Side-chain changes at a nanobody interface with a calpain-like peptidase

The target is a putative calpain-like cysteine peptidase from Trypanosomatidae.

Target sequence: MGCGASSENSSVTYVNGRPTFVGEEVTKGFEKDNGLLFRIVNKKKKQWAYYNDTTQYEMHVLVTFNEDCDIKALGKTKLEQQENGEWVASVVVYPCETEMFIEGRVNGFKSKMDALPLSEEYRQHQAEKDK

Starting nanobody, numbered sequentially along the chain: QGQLVESGGGLVQPGGSLRLSCADAGDDIRFYVMAWYRQAPGKERELVARITLVGRTKYADFVKGRFTISRDNAKSTLYLQMNSLKPEDTAMYYCAREHKLGPDTRDVYWGQGTRVTVSA

Folding the sequences together gives this model.
């Protein structure tokens, strides 16, 4: 028994946790399973986040933005402008975690992501969380 | 193009250094997981080092801090700096470009290899 008709009638189903960021635009990172990694965009705040809905992969995300974008990095995102004017942003998203990515006006981008085995950096990350 | 070309191999004495290069003129290596593998005669090809699209690196246990993987995004070139070389490092070294189509689906594109020989 769902709510009435709304733009929130999404096909997205999270299976291992849920994002800590709310946005009206959710895009799957992968074609398999439920999508595994999710980009969440809040248009009012002009903010992007990524949510990793897996227990066994760390997600490596790289996005190239057109020169005329007006963006800044959020959270742990590395952001650098290249010699050709393009912006390159990257972040790693650990299992069941949400990472804030960028904020601002976006006019064109290209993204790539890989699902990789959990790293020693992940194990250090988990150890620090337990403290 | 779309072909990986390794260079920089050669004959070196134990304790010496070499820098291997791998060029990809037809694609932007920034968007891929890139790796070096090696294969000694009679052995299986084994991972030496890997660098992810966010710049994180992983090394095989036998490297023990002697090798450093890096890339120059402007030249679309992958490097392996090999220091303190040992006779057991003798092998054909291969550049690899890995493209993930999903968590369990991966394409690997191999270079032709460059030979490294370490002998007294």
């Amino acid at each position: 028994m769902g709510c009435g008709a709304s733009s929130e009638n999404s096909s997205v189903t999270y299976v291992n946790g849920r994002p800590t960021f709310v946005g009206e635009e959710v895009t799957k990172g992968f074609e398999k399973d439920n999508g595994l990694l999710f980009r969440i965009v809040n248009k009012k705040k002009k903010q992007w986040a990524y949510y990793n809905d897996t227990t066994q992969y760390e997600m490596h995300v790289l996005v190239t933005f057109n020169e005329d974008c007006d963006i800044k990095a959020l959270g742990k995102t590395k952001l650098e402008q290249q010699e050709n004017g393009e912006w390159v942003a990257s972040v790693v998203v650990y299992p069941c975690e949400t990472e804030m990515f960028i904020e601002g006006r976006v006019n064109g981008f290209k993204s790539k992501m890989d699902a990789l085995p959990l790293s020693e950096e992940y194990r250090q990350h988990q150890a620090e969380k337990d403290k | 193009q779309g072909q990986l070309v390794e260079s920089g191999g050669g004959l070196v004495q134990p304790g010496g250094s070499l820098r291997l290069s791998c060029a990809d003129a037809g694609d932007d290596i920034r968007f891929y997981v890139m790796a070096w593998y090696r294969q000694a005669p009679g052995k299986e090809r084994e991972l030496v080092a890997r660098i992810t699209l966010v710049g994180r690196t992983k090394y095989a246990d036998f490297v023990k801090g002697r090798f450093t993987i890096s890339r120059d995004n402007a030249k679309s070139t992958l490097y392996l700096q090999m220091n303190s070389l040992k006779p057991e490092d003798t092998a054909m070294y291969y550049c690899a470009r890995e493209h993930k189509l999903g968590p369990d689906t991966r394409d690997v594109y191999w270079g032709q290899g460059t030979r490294v020989t370490v002998s007294a």

All structures and changes in binding described here are computed predictions, not laboratory measurements.

The first step is R56→V in the nanobody's CDR2. The arginine forms a salt bridge with target E58, hydrogen-bonds to target Y94 and lies against target V92 and E121. The mutation is computed to be unfavorable, and the starting design remains the template, the best variant so far. The mutant cannot be placed reliably on the target, but a short, uncharged valine presumably cannot replace arginine's polar contacts.

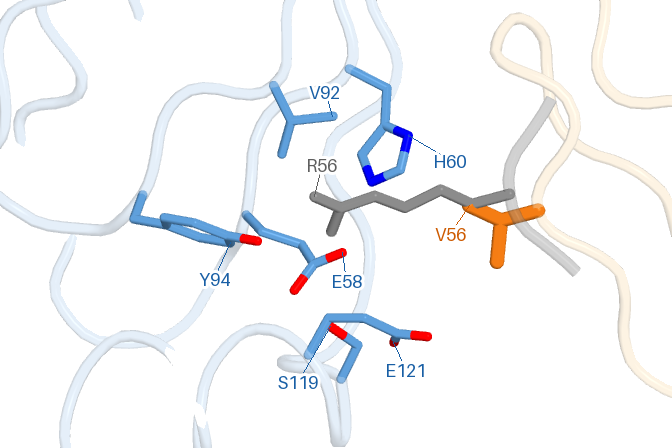
R56→V near target E58, V92, Y94 and E121, with the old side chain gray, the new one orange and target residues blue. Throughout, dashed lines are the polar contacts of just the one model drawn; some don't hold up in repeat predictions, and the text doesn't count them.

The next step pairs R56→N with R30→K in CDR1, where the arginine rests on target L62. The double mutant is a poorer predicted binder, and its binding geometry is uncertain. The effects cannot be separated, although losing R56 would account for both this result and the previous one.

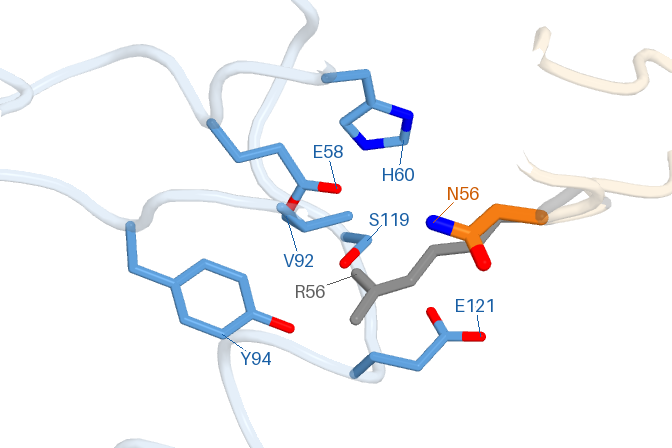
R56→N, with the variant laid onto the template's pose, near target E58, Y94 and E121.

V33→Y alters a CDR1 valine that only grazes target D114 and L116. It is predicted to be damaging. No dependable pose emerges, so crowding by the large ring is only a possible explanation.

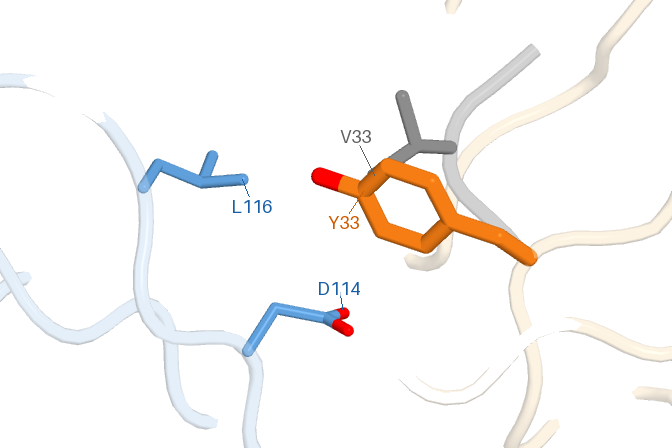
V33→Y beside target D114 and L116.

In CDR2, L53→F replaces a leucine lying against target H60 and D114. This change is computed to be unfavorable. The new contacts cannot be assigned with confidence, though a rigid ring may fit poorly where leucine sits.

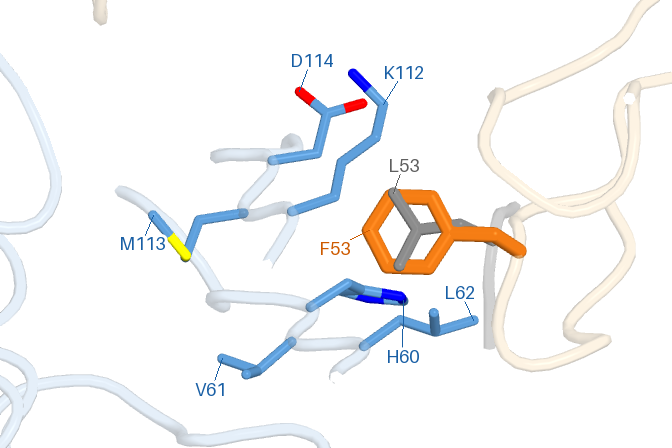
L53→F near target H60, L62, K112 and D114.

K100→F changes a CDR3 lysine that hydrogen-bonds to the backbone of target A115. The result is a far better predicted binder and becomes the template. F100 packs against target D114, L116 and P117, and its backbone hydrogen-bonds to target D114 and A115. Nearby, nanobody V33 settles onto target D114, while nanobody L53 trades target H60 for K112. The ring probably supplies a broad packing surface that holds the loop's backbone against this target strand.

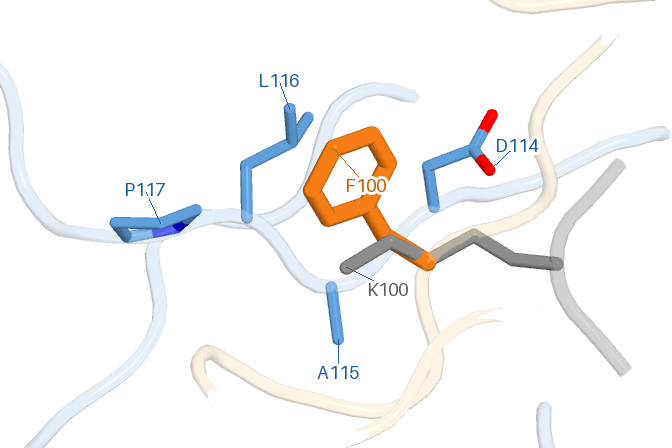
K100→F alongside target D114, A115, L116 and P117.

The CDR2 threonine replaced in T52→D hydrogen-bonds to target H60 and touches both that residue and target L116. The mutation is predicted to be severely damaging. Aspartate keeps only a glancing contact with the histidine, and nanobody V33, L53 and R56 each lose some packing. A carboxylate is probably costly to bury here, especially with the acidic target D114 in the vicinity.

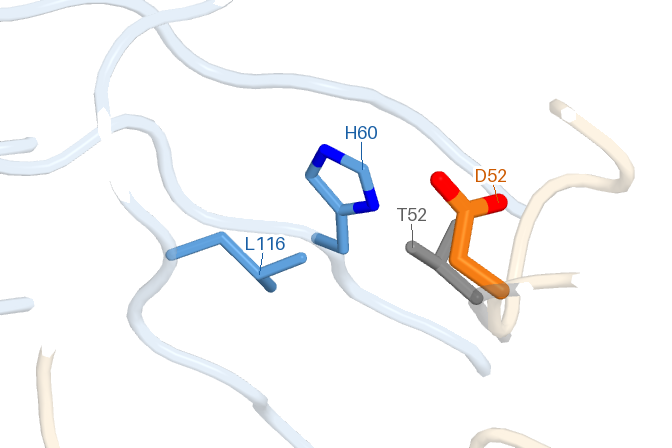
T52→D beside target H60 and L116.

V33→T and T105→S are made together. The valine now sits against target D114, while the CDR3 threonine just brushes target K32. The pair is computed to be favorable, and both mutations enter the template. T33 hydrogen-bonds to target D114, S105 has no lasting contact, and nanobody L53 regains target H60. Adding a hydroxyl without tyrosine's bulk is a plausible source of the gain, but neither mutation is tested alone.

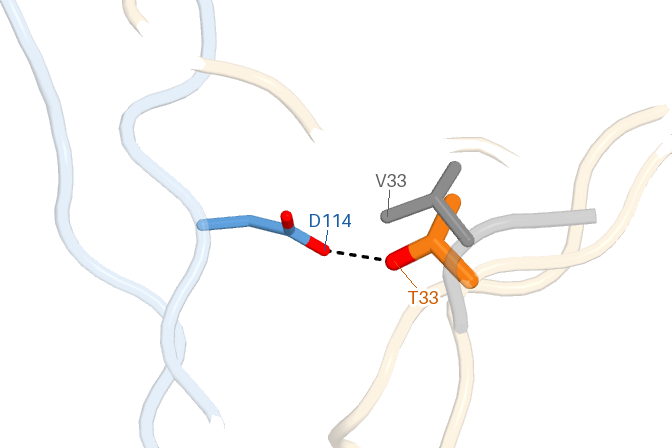
V33→T next to target D114.

G102→Y adds a side chain to a CDR3 glycine whose backbone hydrogen-bonds to that of target A115. The variant is a poorer predicted binder. Tyrosine reaches target D33, L36 and Y57, but the backbone bond disappears and nanobody P103 loses its contact with target Y57. The added packing seems not to repay the disturbance to the loop.

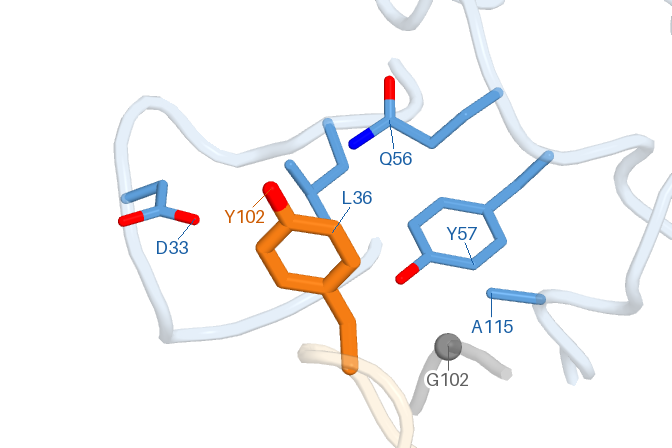
G102→Y among target D33, L36, Y57 and A115.

In CDR1, F31→W enlarges a ring that rests on target L62, T64 and V88. The mutation is predicted to be tolerated without benefit, so the template keeps F31. Tryptophan contacts target L62, T64, K110, S111 and K112, and its backbone hydrogen-bonds to the last of these. Other contacts come and go, with nanobody V54 losing target V92, and the gains and losses may simply cancel.

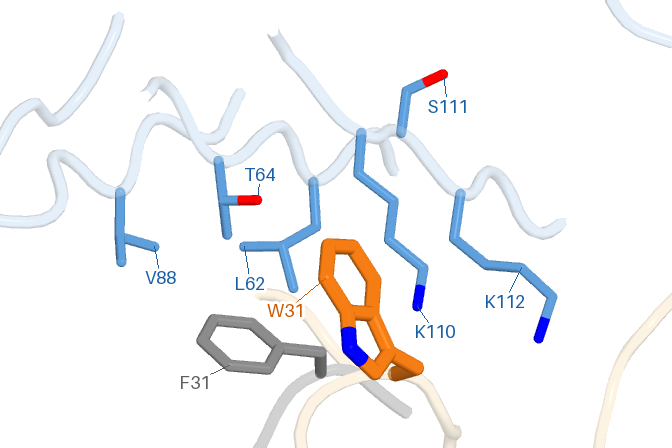
F31→W near target L62, T64, V88, K110 and K112.

F31→L puts a smaller, aliphatic residue on the same patch. Predicted binding is essentially unchanged, and phenylalanine again stays. Leucine retains target L62 and V88 and makes a backbone hydrogen bond to target K112. This site appears to accept hydrophobic side chains of quite different sizes.

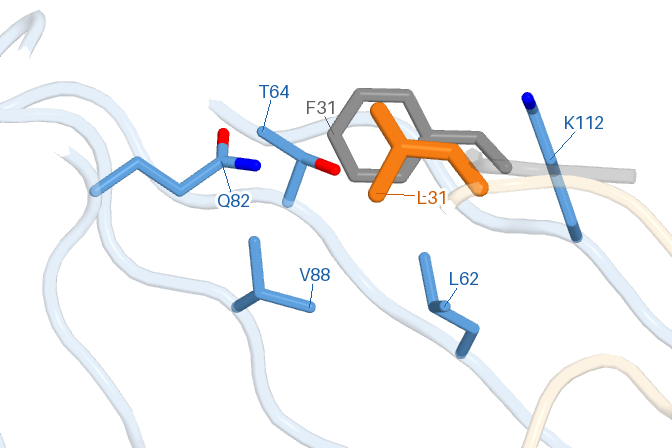
F31→L near target L62, T64, V88 and K112.

V54→S changes a CDR2 valine nestled against target H60, S90 and V92. It is computed to be strongly unfavorable. Serine hydrogen-bonds to target H60 but gives up the valine's packing. Nonpolar coverage of this strand surface is likely worth much more than a hydrogen bond that water could also supply.

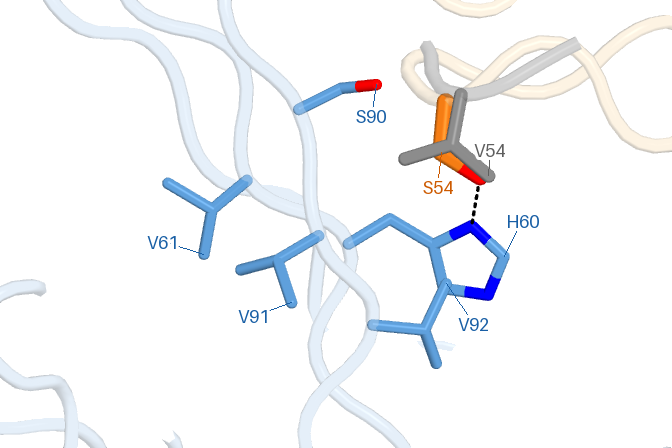
V54→S facing target H60, S90 and V92.

R30→S shortens an arginine that, in the current template, hydrogen-bonds to target Q82. The computed effect is neutral, and the mutation is not carried forward. Serine makes no persistent contact, and nanobody F31 loses its packing on target T64. The arginine's bond apparently contributes little, as is common for exposed polar contacts.

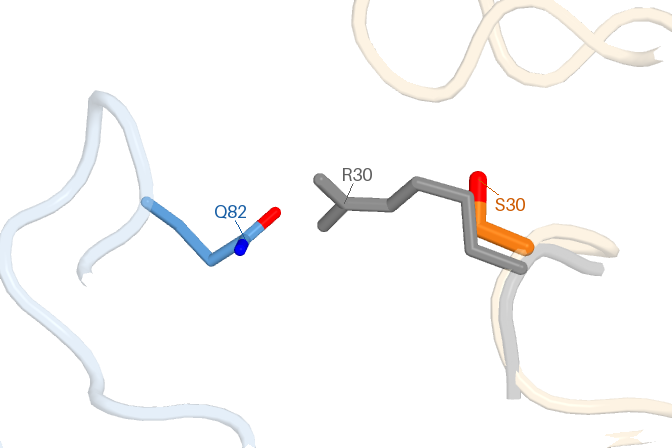
R30→S beside target Q82.

In CDR3, H99→R replaces a histidine that hydrogen-bonds to the backbone of target M113. The mutation is predicted to be advantageous and joins the template. Arginine preserves that bond and adds a salt bridge to target D114, while nanobody R30, T52 and P103 gain packing on target L62, L116 and K32, respectively. The new charge also lies close to the positive target K112, but pairing with the aspartate seems to outweigh the repulsion.

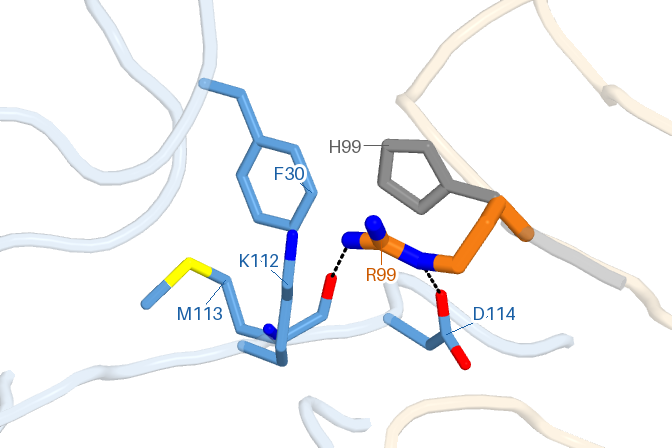
H99→R near target K112, M113 and D114.

L101→V trims a CDR3 leucine that only skims target F30 and K32. The outcome is a poorer predicted binder. Valine makes the same faint contacts, so these do not explain the result. However, nanobody R99 loses its bond to the target M113 backbone and nanobody P103 loses target K32, suggesting that the β-branched residue acts through the shape of the loop.

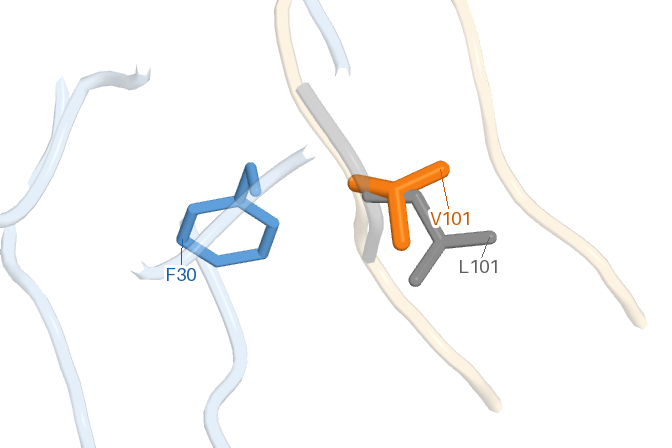
L101→V beside target F30.

Another step combines L53→K with G102→P. The leucine lies against target H60, K112, M113 and D114, and the glycine now only lightly meets target L36, Y57 and A115. Together the mutations are predicted to be highly damaging. K53 forms a salt bridge with target D114, hydrogen-bonds to the target K112 backbone and touches target H60 and L62, while P102 contacts target F30, L36 and Y57. Meanwhile, nanobody T33 loses its bond to target D114, and nanobody R30 and T52 lose packing. Burying a charge, competing for the aspartate or stiffening CDR3 could each be responsible, and this step cannot distinguish them.

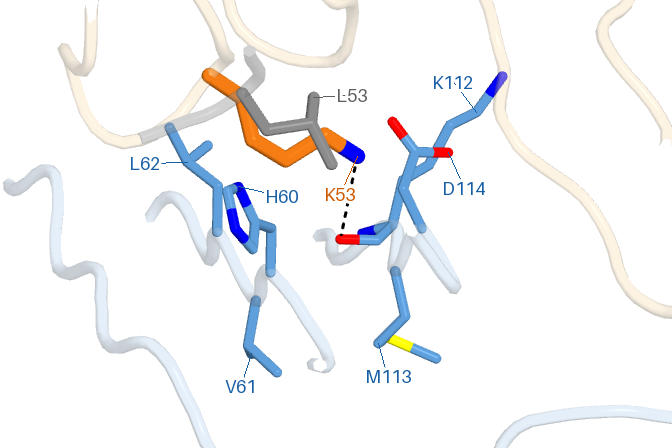
L53→K among target H60, L62, K112 and D114.

The best design overall carries V33→T, H99→R, K100→F and T105→S. It is a far better predicted binder than the starting nanobody, and its interface is modelled with confidence.

Final sequence: QGQLVESGGGLVQPGGSLRLSCADAGDDIRFYTMAWYRQAPGKERELVARITLVGRTKYADFVKGRFTISRDNAKSTLYLQMNSLKPEDTAMYYCARERFLGPDSRDVYWGQGTRVTVSA

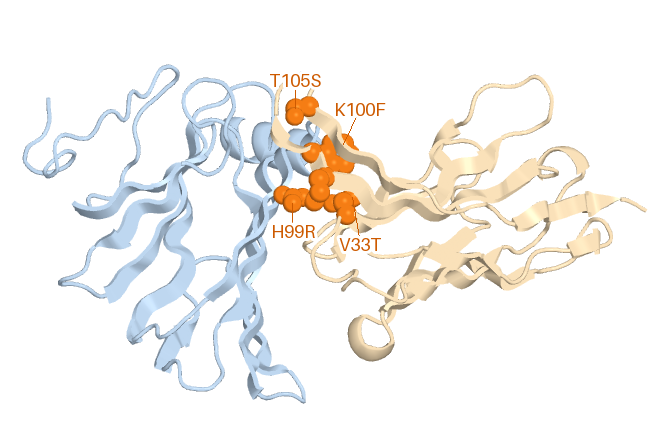
The whole final complex, with the target pale blue, the nanobody pale orange and the side chains that differ from the start as orange spheres.

The predictions favor a binder that engages two neighboring parts of the target. Along the strand from target K112 to L116, they favor an aromatic residue at nanobody position 100, with backbone hydrogen bonds beside it, and an arginine at 99 to pair with target D114. A small hydrogen-bond donor at nanobody position 33 probably helps, although it is tested only alongside S105. Around target H60 and V92, they favor the original CDR2 residues: a neutral threonine at 52, aliphatic side chains at 53 and 54, and an arginine at 56 that reaches target Y94 and E121.

Elsewhere on the nanobody, position 31 accepts several hydrophobic residues and position 30 can do without its arginine, while L101 and G102 are best retained, probably for the shape of CDR3. The predictions disfavor aromatic bulk at 33, 53 or 102, an acid at 52, serine at 54, a shorter uncharged residue at 56, and lysine at 53 combined with proline at 102. They also caution against adding a contact at the expense of the packing and hydrogen bonds already in place.